Designing a nanobody against a Streptomycetaceae phospholipase

The binder, a nanobody, covers a surface of beta strands and adjoining loops on a phospholipase from Streptomycetaceae. This surface mixes valine, leucine and isoleucine side chains with charged residues and exposed backbone. All structures and outcomes here are computed, and none comes from a binding measurement.

The target sequence, possibly one domain of the enzyme: MPRVTTPDHHTQDPHQHEHLPLPVPSHKGSVVLDIGAGNGALVIHANAVDDGLEIHISPAGRDEQRTHAAVRPRHLPDRTLFAAVITPLPAGSYTVWHQHGARHGTTVINDGQVSDYQWT

The starting nanobody: AVQLQASGGGFVQPGGSLRLSCAASGFTSSSYVVGWFRQAPGKEREFVSAILWISDSTYYADSVKGRFTISRDNSKNTVYLQMNSLRAEDTATYYCAAGNSLYSDARRWSYWGQGTQVTVSS

Predicted structure:
Amino acid sequence: MPRVTTPDHHTQDPHQHEHLPLPVPSHKGSVVLDIGAGNGALVIHANAVDDGLEIHISPAGRDEQRTHAAVRPRHLPDRTLFAAVITPLPAGSYTVWHQHGARHGTTVINDGQVSDYQWT
Amino acid sequence: AVQLQASGGGFVQPGGSLRLSCAASGFTSSSYVVGWFRQAPGKEREFVSAILWISDSTYYADSVKGRFTISRDNSKNTVYLQMNSLRAEDTATYYCAAGNSLYSDARRWSYWGQGTQVTVSS
């Protein structure tokens, strides 16, 4: 049975729901990557004007347990998309927040799946 | 539809290196993940590595971590697997796959290319 293992997912170094207020840099190769095992990923689609915008989410019913990612350019051969990407993210329902605490919407994260959410 | 073509296989001695290429058409919101699987005779396809190309997040099976590196070329629809420190147990047909799955189970991946043979022998 093939599986992807990321030994650091269940270590003492949490990779999602970052220690508030401690920001964890989103450096490729410096972050322990997890897939499966109860986690998915969320792609939040935005526009070029949103570049750098931090988008916060929390599990449904736990408004105080925030994690975040910034909208960044994501390069394709024929175009650039602007998106915030949060991975790994435990499966479940999430609230997506506006900058000042208003609810933007909700989304569901499924185990082992990449989900899309439209900021705009 | 996503179309995938794997290439770059060959014969190599233990300790050697090879780079596989996966030319992919249609990197879109329906195929955020591109990855490599391998299959030795009489065995099931096993996960090797994947890249979530919208963030460039990478994933590796424990058996290849530290020896293999997955990457993509922003100017081409191409994903690479650099395989270093090759061992006899790396001998397999290597397949490029795509989908929205973050799980190592091959049955959850939607698109598959034809395989390229890697043979590591002394």

Numbering is sequential along each chain and follows no antibody scheme. Each round edits the baseline, the best design so far. Edited residues and CDR loops are the binder's, and the residues they touch are the target's.

1. The first round changes Ser55 to Ala and Thr58 to Phe in CDR2. Ser55 rests on target Val85, while Thr58 has no stable partner. The edits are predicted to improve binding, and both enter the baseline. Ala55 stays on Val85, and Phe58 meets target Ser30 and pairs its backbone with Val31 and Leu33. The binder shifts, and its CDR1 backbone gains hydrogen bonds to target Asp78 and Arg79. The added bonds may help, but neither edit can be credited alone.

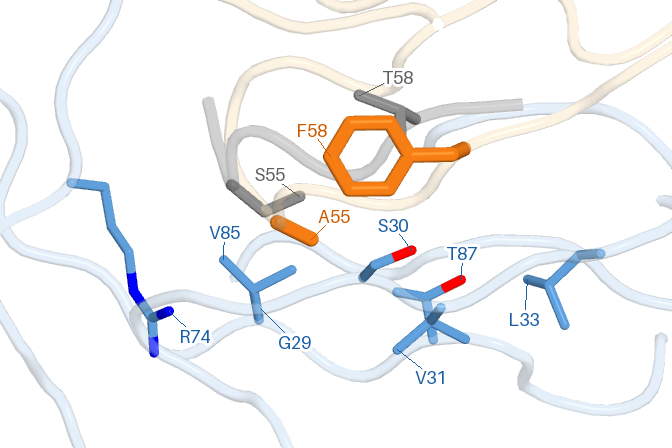
Thr58 to Phe and Ser55 to Ala near target Ser30, Val31, Leu33 and Val85, with old side chains gray, new ones orange and target residues blue. Dashes in these pictures mark polar contacts in a single prediction; the description keeps to bonds found in a majority of the models.

2. Phe27 to Trp enlarges a CDR1 residue that lies against target Pro77 and bonds through its backbone to Arg79. Predicted binding is about the same, so the baseline stays. Trp27 makes no lasting contact and binder Gly26 loses its bond to Asp78, but binder Ile54 gains one to Arg74, perhaps compensating.

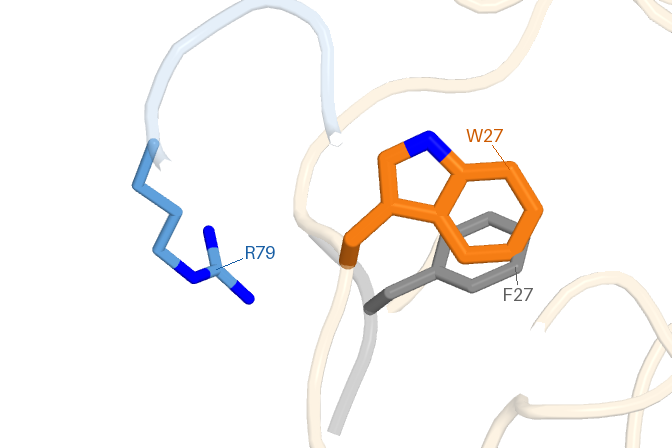
Phe27 to Trp near target Arg79, with the old binder laid onto the new pose.

3. Next come Tyr32 to Asp and Trp53 to Leu. Tyr32, in CDR1, contacts target Val43, Leu76 and Val114 and hydrogen-bonds to His45 and Asp116. Trp53, in CDR2, covers Leu76 and Pro77 and bonds to the His75 backbone. This variant is expected to be a weaker binder and is dropped. Asp32 has no steady partner, and Leu53 only grazes Leu76. A short, negative side chain probably suits neither the nonpolar patch nor nearby Asp116, though either edit could contribute.

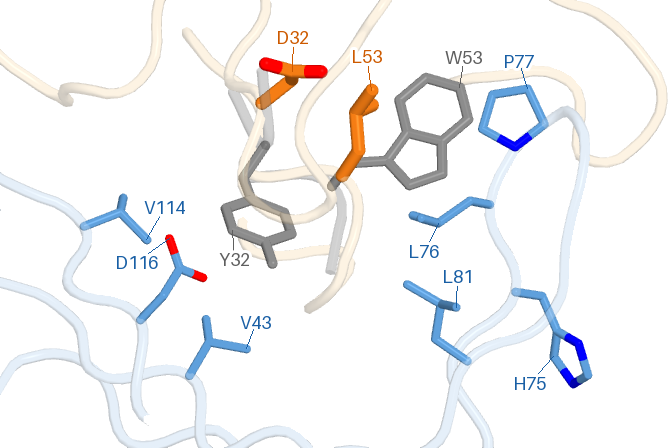
Tyr32 to Asp and Trp53 to Leu among target Val43, Leu76, Pro77, Val114 and Asp116.

4. Tyr32 to Asp is now paired with Ala55 to Ser, replacing the same ring and the alanine on target Val85. The pair is predicted to impair binding severely and is discarded. Ser55 still touches Val85, but Asp32 is disengaged, and binder Asn100 loses its backbone pairing with target Val114. Aspartate, shared with round 3, is the likeliest cause.

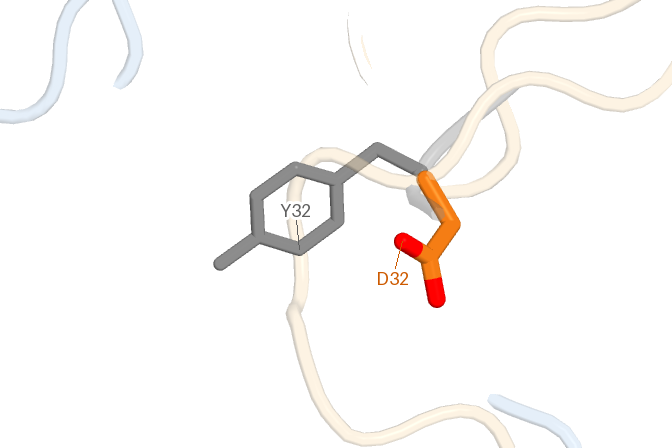
Tyr32 to Asp, with the old binder laid onto the new pose and no target residue close enough to draw.

5. Ser29 to His and Asp56 to Ser alter two marginal contacts: Ser29 brushes target Arg79 and Asp116, and Asp56 brushes Gly29, Ser30 and Val31. A weaker binder is expected, and the baseline holds. His29 skims Arg79, Ser56 has no regular contact, and CDR1 loses contacts with target Pro77 through Arg79. The shifted pose may matter, but round 2 tolerates similar losses, so the cause is unclear.

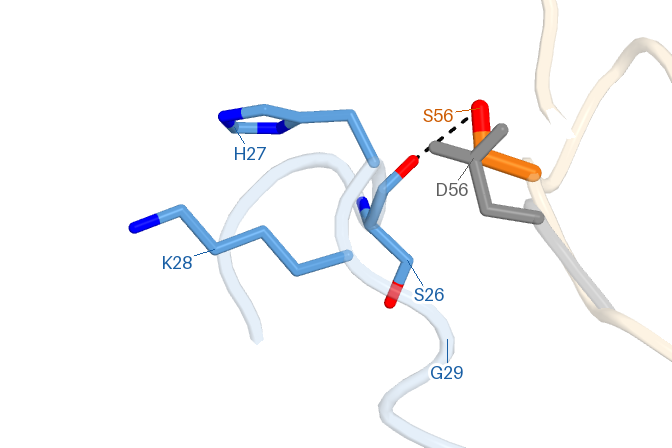
Asp56 to Ser beside target Ser26, His27, Lys28 and Gly29.

6. This round combines Asp56 to Ala with Tyr59 to Arg. Asp56 lightly touches target Gly29 through Val31, while Tyr59 lies on Leu33 and Ile35. The edits are predicted to impair binding and are not kept. Ala56 remains marginal, and Arg59 bonds to the Ile35 backbone without reproducing the ring's packing. Contacts are both gained and lost elsewhere. These two nonpolar target residues plausibly prefer a ring to a charge.

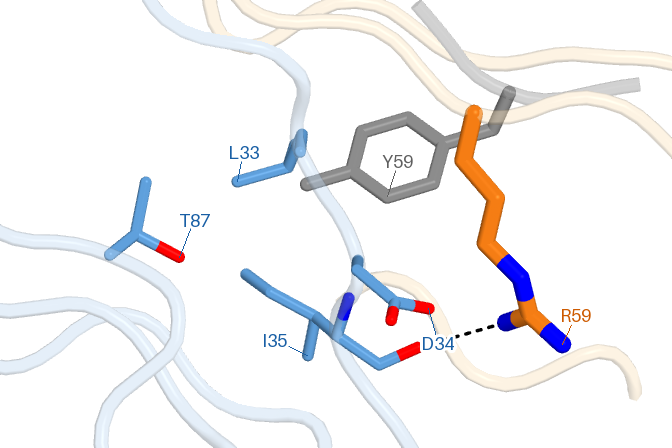
Tyr59 to Arg beside target Leu33, Asp34, Ile35 and Thr87.

7. Tyr32 to Leu and Tyr103 to Leu replace the ring on the target's Val43 patch and a CDR3 ring on Asp111 and Gly112. Little change in binding is predicted, and the baseline remains. Leu32 loses the tyrosine's contacts, while Leu103 keeps Gly112. In the shifted pose, binder Ser31 takes over target Val114 and Asp116. That may compensate, although it also occurs in round 3, where it is not enough.

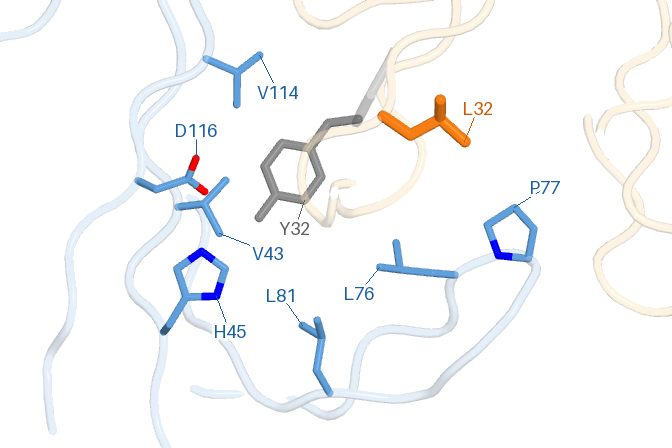
Tyr32 to Leu with target Val43, His45, Leu76, Val114 and Asp116.

8. Ser101 to Arg changes a CDR3 residue that just reaches target Gly112 and Gln113. The result is expected to be a far weaker binder and is rejected. No reliable pose emerges, so new contacts cannot be described. The long, charged side chain may disturb the backbone pairing made by its neighbors, binder Asn100 and Leu102.

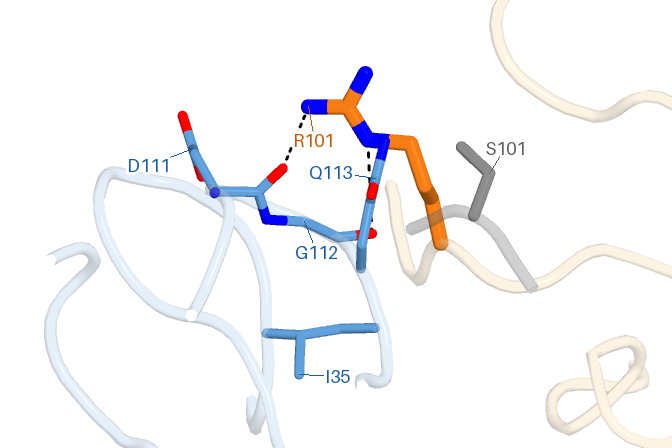
Ser101 to Arg near target Ile35, Asp111, Gly112 and Gln113.

9. In CDR2, Ile54 to Asp accompanies Phe58 to Leu. Ile54 nestles among target Val43, Arg74, Leu76 and Val85, and Phe58 touches Ser30 and pairs with Val31 and Leu33. Together they are predicted to impair binding greatly, and neither is retained. The binder cannot be placed with confidence. Burying a charge in the largely nonpolar site of Ile54 is a likely cost, though that edit is not tested alone.

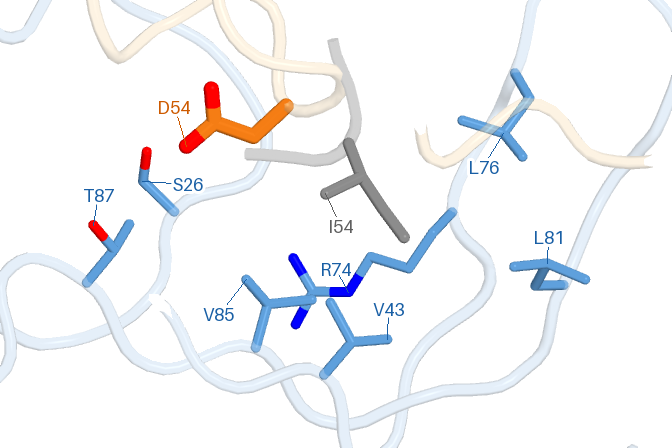
Ile54 to Asp, laid onto the earlier pose, among target Val43, Arg74, Leu76 and Val85.

10. Trp53 to Leu returns, now with Ala106 to Ser in CDR3. Trp53 contacts target His75, Leu76 and Pro77, whereas Ala106 has no consistent partner. A stronger binder is expected, and both edits join the baseline. Leu53 sits on Leu76 and Pro77, Ser106 remains free, and the backbone of binder Ile54 gains a bond to Arg74. The smaller leucine may let CDR2 settle, but Ser106 could also contribute.

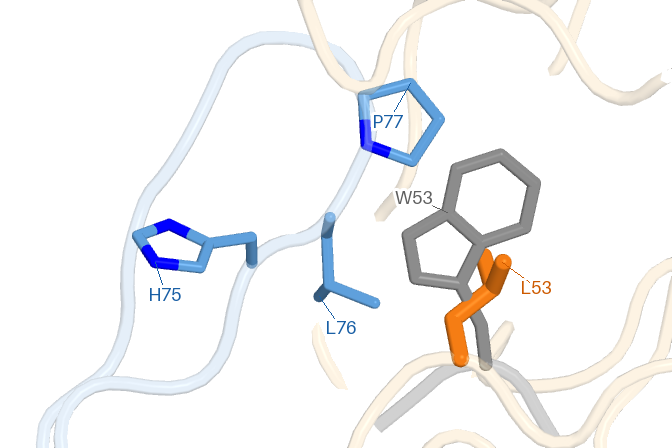
Trp53 to Leu against target His75, Leu76 and Pro77.

11. Arg108 to Lys preserves the charge of a CDR3 residue with no persistent target contact. It is predicted to impair binding, so arginine stays. Lys108 also lacks a partner, and the pose shifts. The contacts do not explain this result.

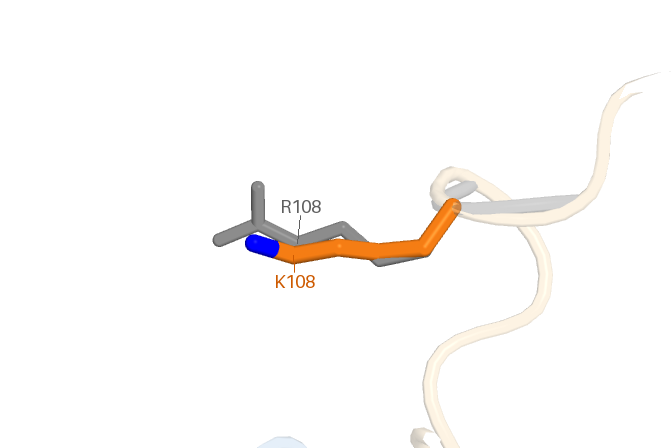
Arg108 to Lys, with the old binder laid onto the new pose and no target residue close enough to draw.

12. Tyr32 to Asn comes with Ser57 to Arg. Tyr32 still spans the target's Val43 patch, His45 and Asp116, while Ser57 has no fixed partner. The variant is expected to be a much weaker binder and is set aside. Arg57 reaches target Thr87, but Asn32 holds nothing, and binder Leu53 and Ile54 both leave Leu76. With the aspartate variants, this suggests that short polar residues suit position 32 poorly.

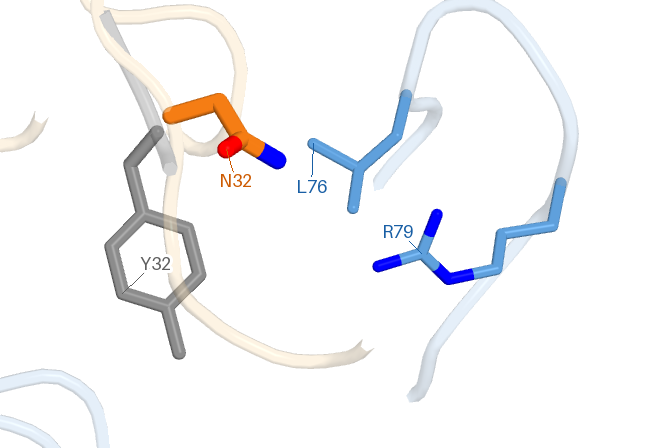
Tyr32 to Asn near target Leu76 and Arg79, with the old binder laid onto the new pose.

13. Tyr103 to Ser removes a CDR3 ring resting on target Gly112. This edit is predicted to improve binding and is carried forward. Ser103 only brushes Ile35 and Gly112, but binder Arg108 now hydrogen-bonds to the backbone of target Asp111 and Gly112. The small serine probably makes room for the arginine.

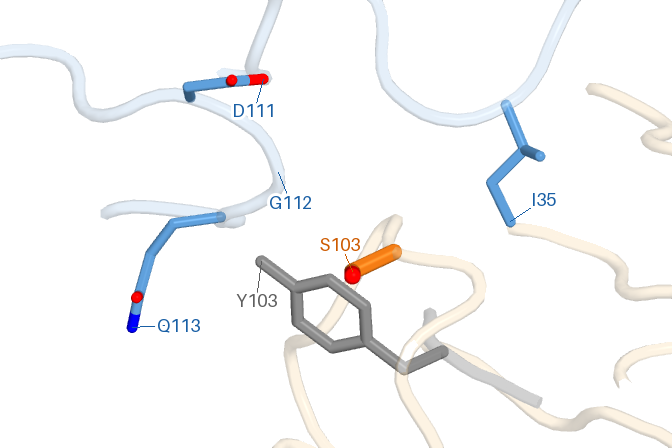
Tyr103 to Ser near target Ile35, Asp111, Gly112 and Gln113.

14. Phe58 to Thr restores the starting residue where the ring touches target Ser30 and the backbone pairs with Val31 and Leu33. Binding is predicted to be essentially unchanged, and the baseline keeps Phe58. Thr58 preserves the pairing and adds a bond to the Val31 backbone, suggesting that the ring is dispensable here.

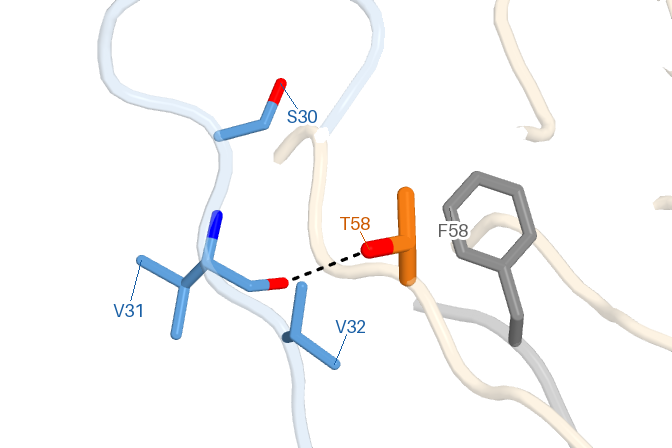
Phe58 to Thr alongside target Ser30, Val31 and Val32.

15. Tyr59 to Ile is combined with Ser101 to Arg. Tyr59 covers target Leu33, Asp34 and Ile35, and Ser101 grazes Gly112. A far weaker binder is expected, and both edits are dropped. Ile59 retains only Leu33, Arg101 skims Gly112 and Gln113, and binder Phe47 loses Ile35. Given round 8, arginine alone could account for the decline, leaving the effect of isoleucine uncertain.

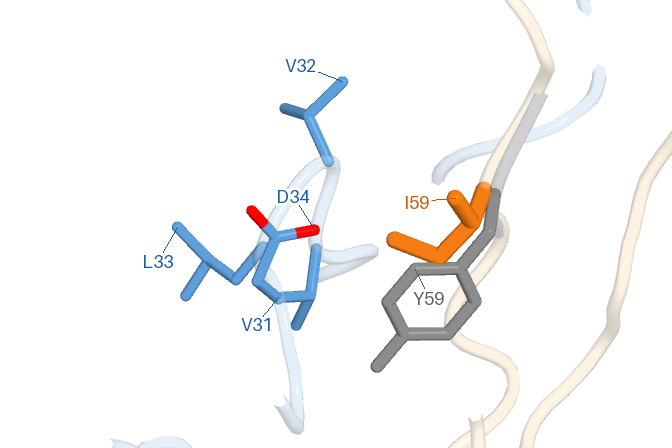
Tyr59 to Ile near target Val31 through Asp34, with the old binder laid onto the new pose.

The best design is the baseline from round 13, carrying Trp53 to Leu, Ser55 to Ala, Thr58 to Phe, Tyr103 to Ser and Ala106 to Ser. Its interface is modelled with confidence, and it is expected to be a far stronger binder than the starting nanobody.

Its sequence: AVQLQASGGGFVQPGGSLRLSCAASGFTSSSYVVGWFRQAPGKEREFVSAILLIADSFYYADSVKGRFTISRDNSKNTVYLQMNSLRAEDTATYYCAAGNSLSSDSRRWSYWGQGTQVTVSS

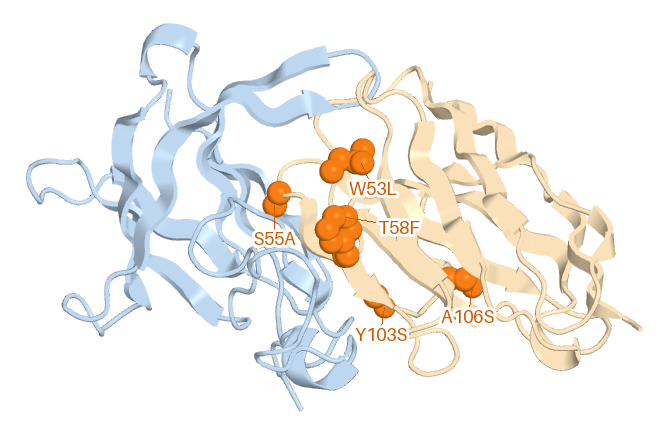
The final complex, with the target pale blue, the binder pale orange and side chains that differ from the start as orange spheres.

For this target, the predictions favor nonpolar packing framed by backbone hydrogen bonds. Binder Tyr32, Leu53 and Ile54 cover the target patch around Val43, Leu76 and Val85, with the tyrosine also bonding to His45 and Asp116. Binder Tyr59 supplies a ring for target Leu33 and Ile35. Backbone pairing comes from binder positions 56, 58, 100 and 102, and position 58 accepts either phenylalanine or threonine. In CDR3, the predictions favor serine at 101 and 103 and arginine at 108. They disfavor arginine at 101 and lysine at 108 and, on the less certain evidence of paired edits, short polar residues at 32, aspartate at 54 and arginine at 59.